The target is a DUF1036 domain-containing protein from Roseibium.

Target sequence: MASQDAQAGLRVCNGSVDLVNVAIGYDTEEGLRTEGWWTITANACSQVLQEPLKAENYYLHVSDGFGEGRLGGDVTLCIRQEKFVLFDGDQCWQRGLIEADFFKIETEGAEDWTVLLSYD

Starting minibinder: LSEREKEMLEELKKRFNERFGKYGYEAKIEDGILYIYAKDGAIVARIMAKGDRLLLTLPGKMPVAIISKNMRKLIEMALDFFEEFLKELAQ

Predicted structure:
């Protein structure tokens, strides 16, 4: 058994004064996967992905406790209000889904990333 | 770099040097990237601006993305992050 190294994957820390809800996205063999939700209270972190990051790009959506996307983003992908796993990030309206803005994070070969965010 | 990204890096450089220069660190912008140099001349961080983000890379450390629509908040979070980094080095 190899010894445990520093935690790999994607960690998201909420520097806002109130909670946030986080959804993520990344490419898979089955298409662009999106998944929600992680609720992160003020000044707390969540380890959203625990496995070493394998995709070249990860996507992050952040909304406040009222469901408002306060941070914007680089791309539009699909979400749903309830807990979800979705594939393919387009044609949201036609599929009965909601459009949301996601930030694109290019890993540049790193197997872990930390995101520090604040909508304040 | 957009004008906003240039402004963000210039302001971060200014405030970094004001806050950490007394400890021998110096921030310099080279080819649109902000580098932080230690007293011995080693690069201890690279900071890039992309839209409403700062991307920080420290040698041997996990990369960090800082995200906020408020430029002042982005800069404050970056400075606070580096201050915590320095506190850990002093231990």
């Amino acid at each position: 058994m190899a010894s445990q190294d520093a935690q790999a994957g994607l960690r998201v820390c909420n520097g806002s004064v109130d909670l946030v809800n986080v959804a993520i996205g990344y490419d898979t063999e089955e298409g662009l996967r999106t998944e929600g939700w992680w609720t992160i209270t003020a000044n707390a972190c969540s380890q959203v992905l625990q496995e070493p990051l394998k995709a070249e790009n990860y996507y992050l959506h952040v909304s406040d406790g009222f469901g408002e996307g306060r941070l914007g983003g680089d791309v539009t992908l699909c979400i749903r209000q309830e807990k979800f796993v979705l594939f393919d990030g387009d044609q949201c309206w036609q599929r009965g889904l909601i459009e949301a803005d996601f930030f694109k994070i290019e890993t540049e070969g790193a197997e872990d990333w930390t995101v520090l965010l604040s909508y304040d | 770099l957009s004008e906003r990204e240039k402004e963000m890096l210039e302001e971060l450089k200014k405030r970094f040097n004001e806050r950490f220069g007394k400890y021998g660190y110096e921030a310099k912008i080279e080819d649109g990237i902000l580098y932080i140099y230690a007293k011995d001349g080693a690069i201890v961080a690279r900071i890039m601006a992309k839209g409403d983000r700062l991307l920080l890379t420290l040698p041997g450390k996990m990369p960090v993305a800082i995200i906020s629509k408020n430029m002042r908040k982005l800069i404050e979070m970056a400075l606070d992050f580096f201050e915590e980094f320095l506190k850990e080095l002093a231990q």

Nothing here was measured in a lab: every structure and every effect on binding is a computer prediction.

What does I67A/S68R do, given that binder Ile67 packs against target Phe103 and Val115 and pairs its backbone with Leu116 and Ser118, while binder Ser68 hydrogen-bonds to the Ser118 backbone? The mutant is predicted to bind far worse, and no reliable complex emerges. Alanine may leave a hydrophobic gap, or arginine may crowd the loop.

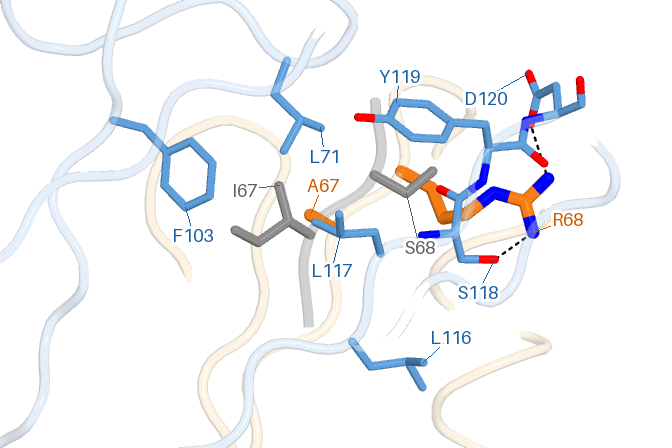
I67A/S68R near target Leu71, Phe103 and Leu116 to Asp120, with old side chains gray, new ones orange and target residues blue. These views use one predicted model apiece and draw its polar contacts as dashes; the text counts only contacts that most of the models share.

Binder Lys69, in a loop, rests on target Leu71, and Met77, in the second helix, lies against target Leu116, Leu117 and Ser118. How does K69Q/M77K fare? Computed binding drops sharply, leaving the pose uncertain. A charge placed against two leucines is a plausible cause, though this pair cannot establish it.

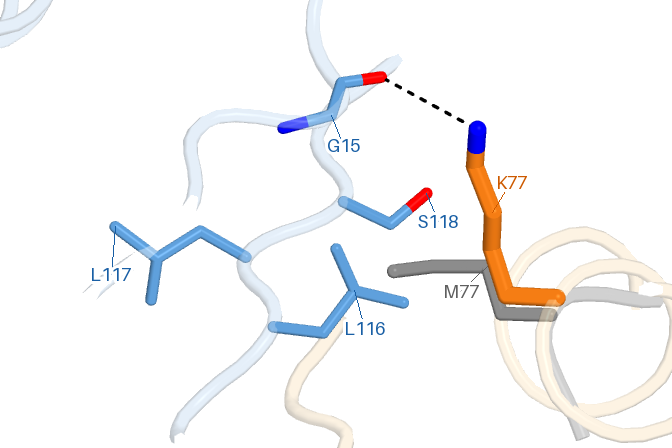
M77K beside target Gly15, Leu116, Leu117 and Ser118.

What happens with F81M, at a binder helix position whose ring packs on target Leu116? It underperforms in silico. Methionine only grazes Leu116, suggesting that a flexible chain covers this leucine less well than a flat ring.

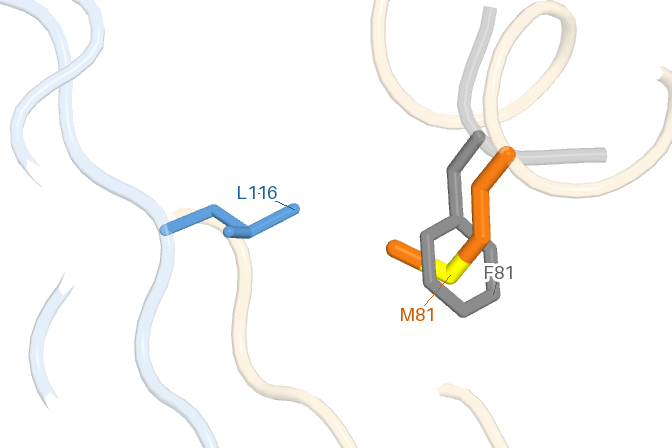
F81M and target Leu116.

How about S68H/F81A, replacing the binder serine that bonds to the target's Ser118 backbone and the ring that covers its Leu116? This is expected to hurt badly. His68 rests on Ser118 without the hydrogen bond, Ala81 makes no lasting contact, and binder Lys73 leaves Ser118. Either replacement could contribute, as each removes an interaction.

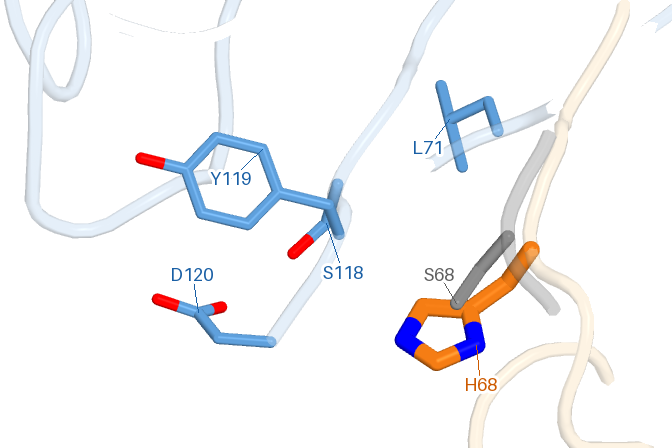
S68H near target Leu71, Ser118, Tyr119 and Asp120.

Binder Met62 lies across target Asp112, Trp113 and Thr114, and binder Val64 touches Thr114 and Leu116. What follows from M62S/V64E? Computed binding goes down steeply. Ser62 hydrogen-bonds to Asp112 but gives up the packing, Glu64 keeps only Thr114, and binder Met77 loses target Leu117. One polar bond seems poor compensation for the lost nonpolar surface.

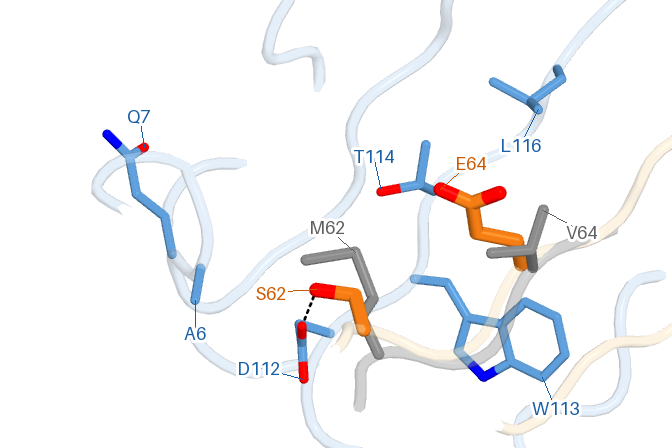
M62S/V64E with target Ala6, Gln7, Asp112 to Thr114 and Leu116.

What does M77K do alone, replacing the binder methionine that covers target Leu116 to Ser118? It is predicted to diminish binding greatly, again without a trustworthy pose. This replacement is thus enough to account for the earlier result with K69Q, probably because burying a charge against leucines is costly.

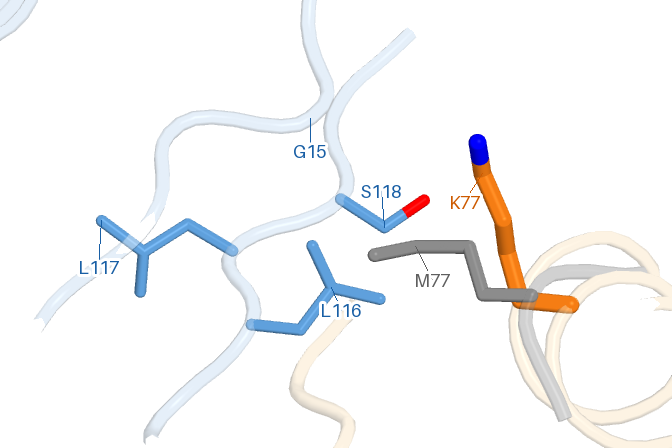
M77K alongside target Gly15 and Leu116 to Ser118.

On the binder's sheet, Met48 has no regular contact with the target, while Ile66 packs on target Leu116. How does M48R/I66V compare? It is predicted to bind better and becomes the running best. Arg48 forms a salt bridge with target Glu108, and Val66 still meets Leu116. Binder Ser68 now packs on target Ser118, and binder Asn70 and Lys73 bond to the backbones of target Asp120 and Gly15, respectively. The charge pair is an attractive explanation, but the smaller valine may also let the strand settle.

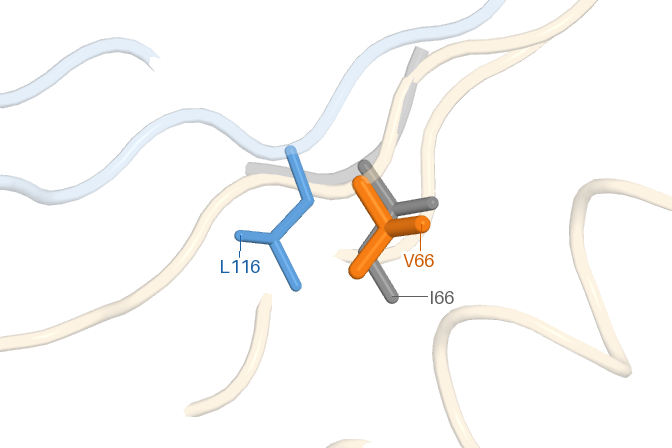
I66V and target Leu116.

Binder Pro63 touches target Ala110 and Trp113 and makes a backbone bond with Thr114, while binder Val66 meets Leu116. What is the effect of P63E/V66F? The mutant underperforms the running best in silico. Glu63 retains those contacts and adds a backbone bond to target Asp112, but sits near the like-charged Glu108. Phe66 still touches Leu116, and binder Ile67 gains target Leu117, yet binder Met62 loses Trp113 and Thr114, and binder Val64 loses Leu116. Repulsion, added bulk or both may be responsible.

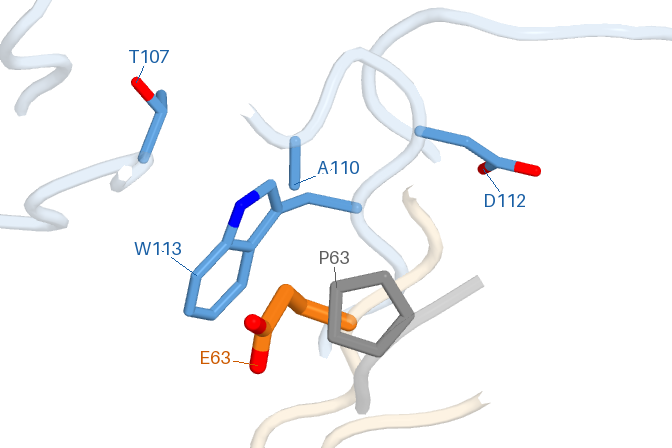
P63E among target Thr107, Ala110, Asp112 and Trp113.

What comes of K73R, where the binder's helix lysine bonds to the backbone of target Gly15 and packs on Ser118? Computed binding is essentially unchanged, and the lysine stays. Arginine keeps both interactions and adds a hydrogen bond to Ser118, while binder Val64 loses target Thr114 and binder Ser68 loses its packing on Ser118. The gain and losses may cancel.

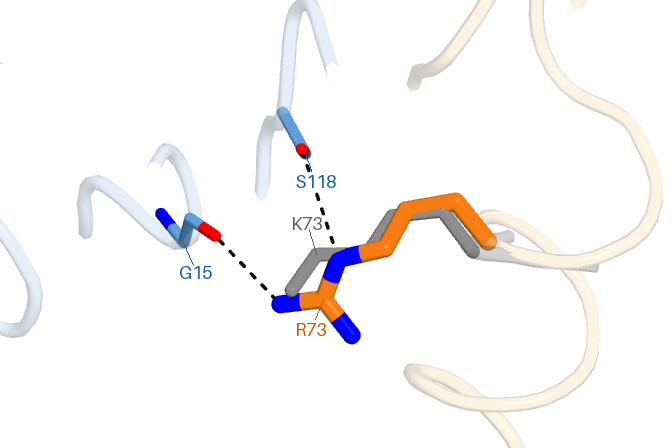
K73R with target Gly15 and Ser118.

Binder Asn70 packs on target Asp120 and bonds to its backbone, and binder Phe81 covers target Leu116. How does N70R/F81W turn out? It is predicted to bind much worse. The new arginine scarcely reaches Asp120, despite their opposite charges, and Trp81 has no stable contact with the target. Both larger side chains appear to fit poorly.

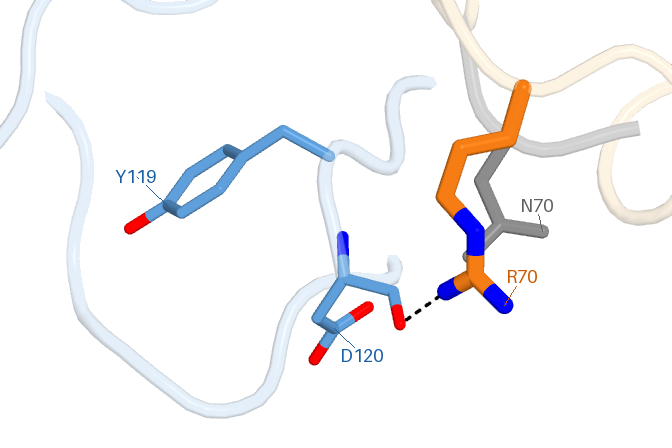
N70R beside target Tyr119 and Asp120.

What does R48E/K69E do to a binder whose Arg48 pairs with target Glu108 and whose Lys69 rests on target Leu71? Computed binding falls a long way. Glu69 finds a salt bridge with target Arg70 and packs on Tyr119, but Glu48 now faces the negative Glu108. Binder Arg53 also loses its bond to the target's Lys104 backbone, and binder Met62 and Val64 leave target Thr114. Repulsion at position 48 plausibly outweighs the new charge pair.

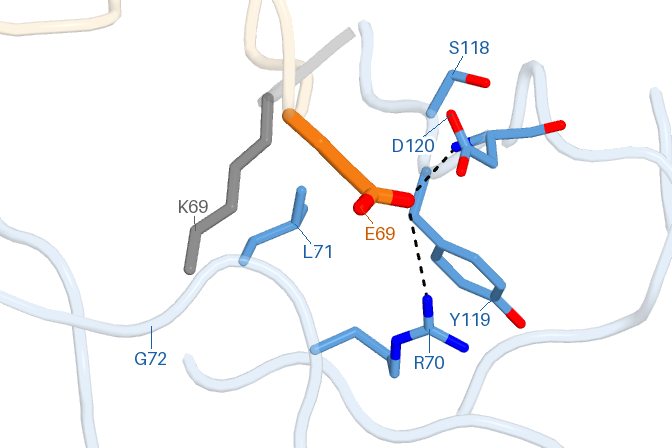
K69E near target Arg70 to Gly72 and Ser118 to Asp120.

And R48M/V66L, replacing the binder arginine paired with target Glu108 and the valine on target Leu116? This is expected to hurt considerably. Met48 only brushes Glu108. Leu66 keeps Leu116, but binder Val64 loses it, binder Ser68 stops packing on target Ser118, and binder Asn70 loses its bond to target Asp120. The missing salt bridge may matter, as may leucine's shape, which suits strands less well than valine's.

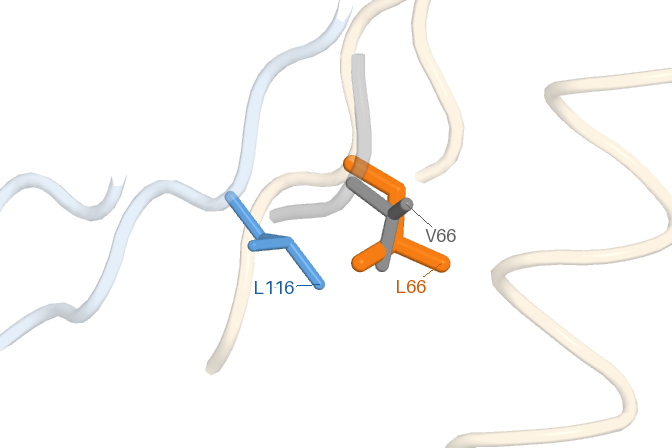
V66L and target Leu116.

Binder Ala65 and Ile67 pair their backbones with the target strand from Thr114 to Ser118, the alanine touching Trp113 and the isoleucine Phe103 and Val115. What is the result of A65L/I67Q? The mutant underperforms by a wide margin in silico. The backbone bonds survive, Leu65 adds Val115, and Gln67 trades Val115 for target Leu71. Binder Arg53 loses its bond to target Lys104, and binder Val64 leaves Thr114. Leucine may crowd the site, or the polar amide may sit badly among nonpolar groups.

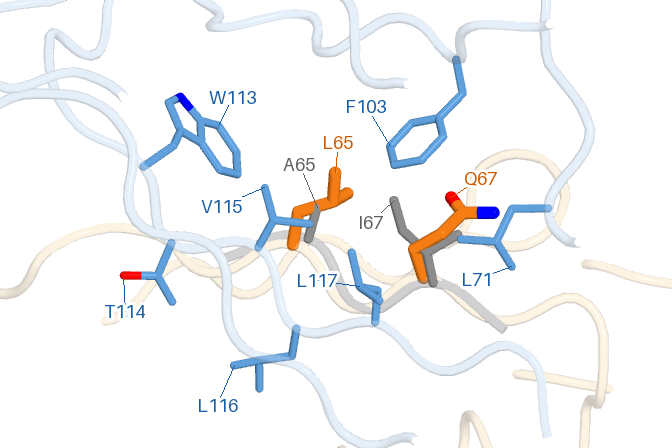
A65L/I67Q with target Leu71, Phe103 and Trp113 to Leu117.

How does P63Y/K69Q fare, when binder Pro63 lies on target Ala110 and Trp113, and binder Lys69 on target Leu71? It is predicted to bind about as well, and is not carried forward. Tyr63 keeps proline's contacts and adds a backbone bond to target Asp112, though binder Met62 loses Trp113 and Thr114. Gln69 merely skims target Arg70, Leu71 and Ser118. Both loop positions seem to tolerate a neutral substitute, unless opposing effects cancel.

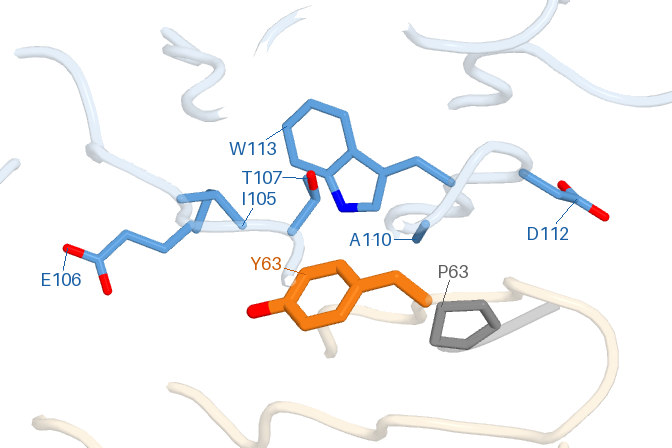
P63Y near target Ile105 to Thr107, Ala110, Asp112 and Trp113.

Binder Tyr23, in the first helix, has no consistent target contact, whereas binder Arg53 forms a salt bridge with target Asp74, packs on Phe103 and bonds to the Lys104 backbone. What does Y23K/R53M do? Computed binding goes up, making this the running best. Lys23 also makes no lasting contact, and Met53 keeps only Phe103. Binder Lys50 takes over the bond to Lys104, while binder Ser68 loses its packing on target Ser118 and binder Lys73 its bond to target Gly15. Methionine may suit the aromatic neighbor, but the contacts do not clearly explain the gain, and neither replacement was tried alone.

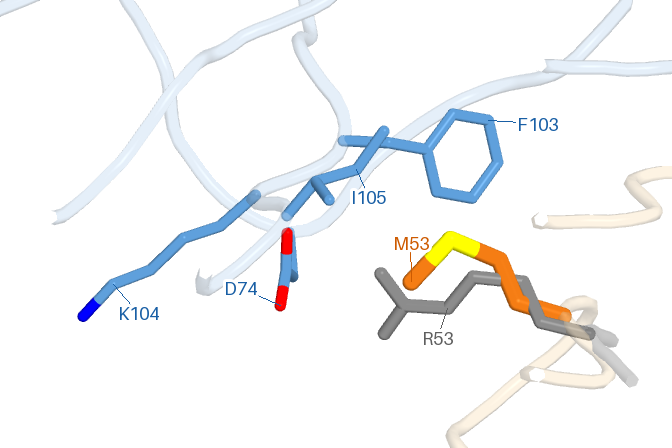
R53M with target Asp74, Phe103, Lys104 and Ile105.

What about I67F/K69M, where binder Ile67 meets target Phe103 and Val115, and binder Lys69 meets target Leu71? It is predicted to diminish binding severely. Phe67 keeps its backbone bonds but shifts to target Leu71, Leu117 and Tyr119, and Met69 only grazes target Ser118. Binder Lys50, Ala65 and Met77 gain packing contacts, but binder Asn70 loses its bond to target Asp120 and binder Phe81 leaves target Leu116. The ring may be too large for isoleucine's place, although Met69 could share the responsibility.

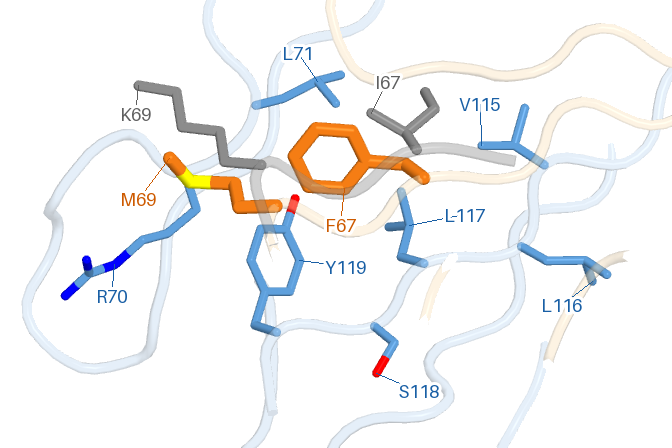
I67F/K69M near target Arg70, Leu71 and Val115 to Tyr119.

What happens with I67V, which shortens the binder side chain lying on target Phe103 and Val115? It outperforms the running best in silico and is kept. Valine lets go of Val115 but retains Phe103 and the backbone bonds to target Leu116 and Ser118. Binder Lys73 regains its bond to target Gly15, while binder Lys50 loses its bond to target Lys104. A compact, branched side chain may let the strands sit together more comfortably.

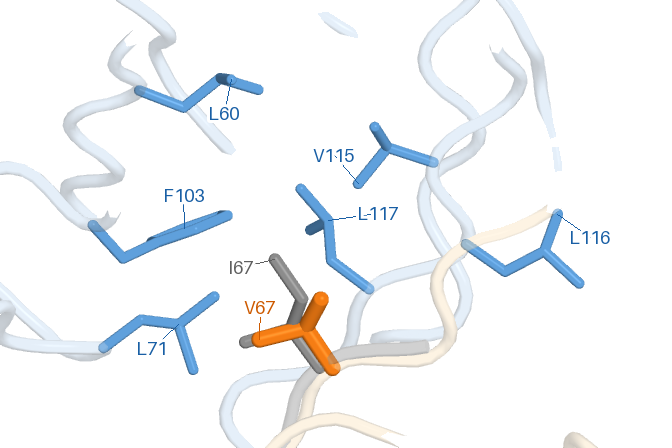
I67V among target Leu60, Leu71, Phe103 and Val115 to Leu117.

The best design overall carries Y23K/M48R/R53M/I66V/I67V and is predicted to bind far better than the starting minibinder, with a confidently modelled interface.

Final sequence: LSEREKEMLEELKKRFNERFGKKGYEAKIEDGILYIYAKDGAIVARIRAKGDMLLLTLPGKMPVAVVSKNMRKLIEMALDFFEEFLKELAQ

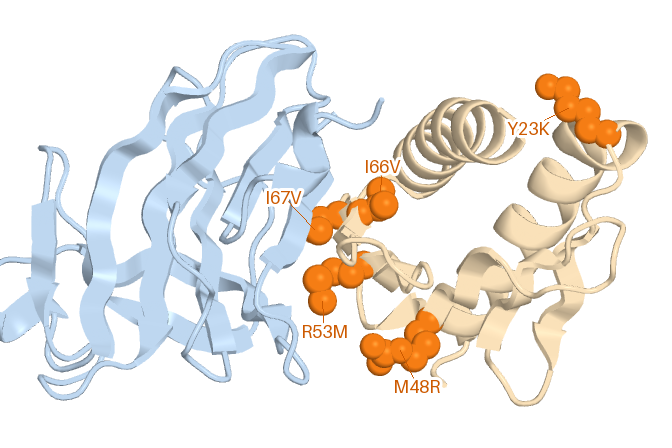
The final complex, with the target pale blue, the binder pale orange and side chains that differ from the start as orange spheres.

The predictions favor a binder that pairs its backbone, through positions 63, 65 and 67, with target Thr114, Leu116 and Ser118, using compact nonpolar side chains along positions 64 to 67. Single replacements give the firmest evidence: valine at binder position 67 against target Phe103, methionine rather than lysine at 77 against target Leu117 and Ser118, and phenylalanine rather than methionine at 81 against target Leu116. Binder Leu55, Met62, Pro63 and Ala65 cover target Trp113, and binder Met53 lies on target Phe103 and Ile105.

Around this core, the favored design offers positive charges to the target's acids, with binder Arg48 at Glu108 and Lys50 at Glu106. Small polar residues at binder positions 68 and 70 bond to the backbones of target Ser118 and Asp120, and either lysine or arginine serves at 73. The predictions argue against a charge at binder position 77 and, less firmly because these replacements came in pairs, against acids near target Glu108, polar substitutes at binder positions 62, 64 and 67, and extra bulk at 65 to 68, 70 or 81.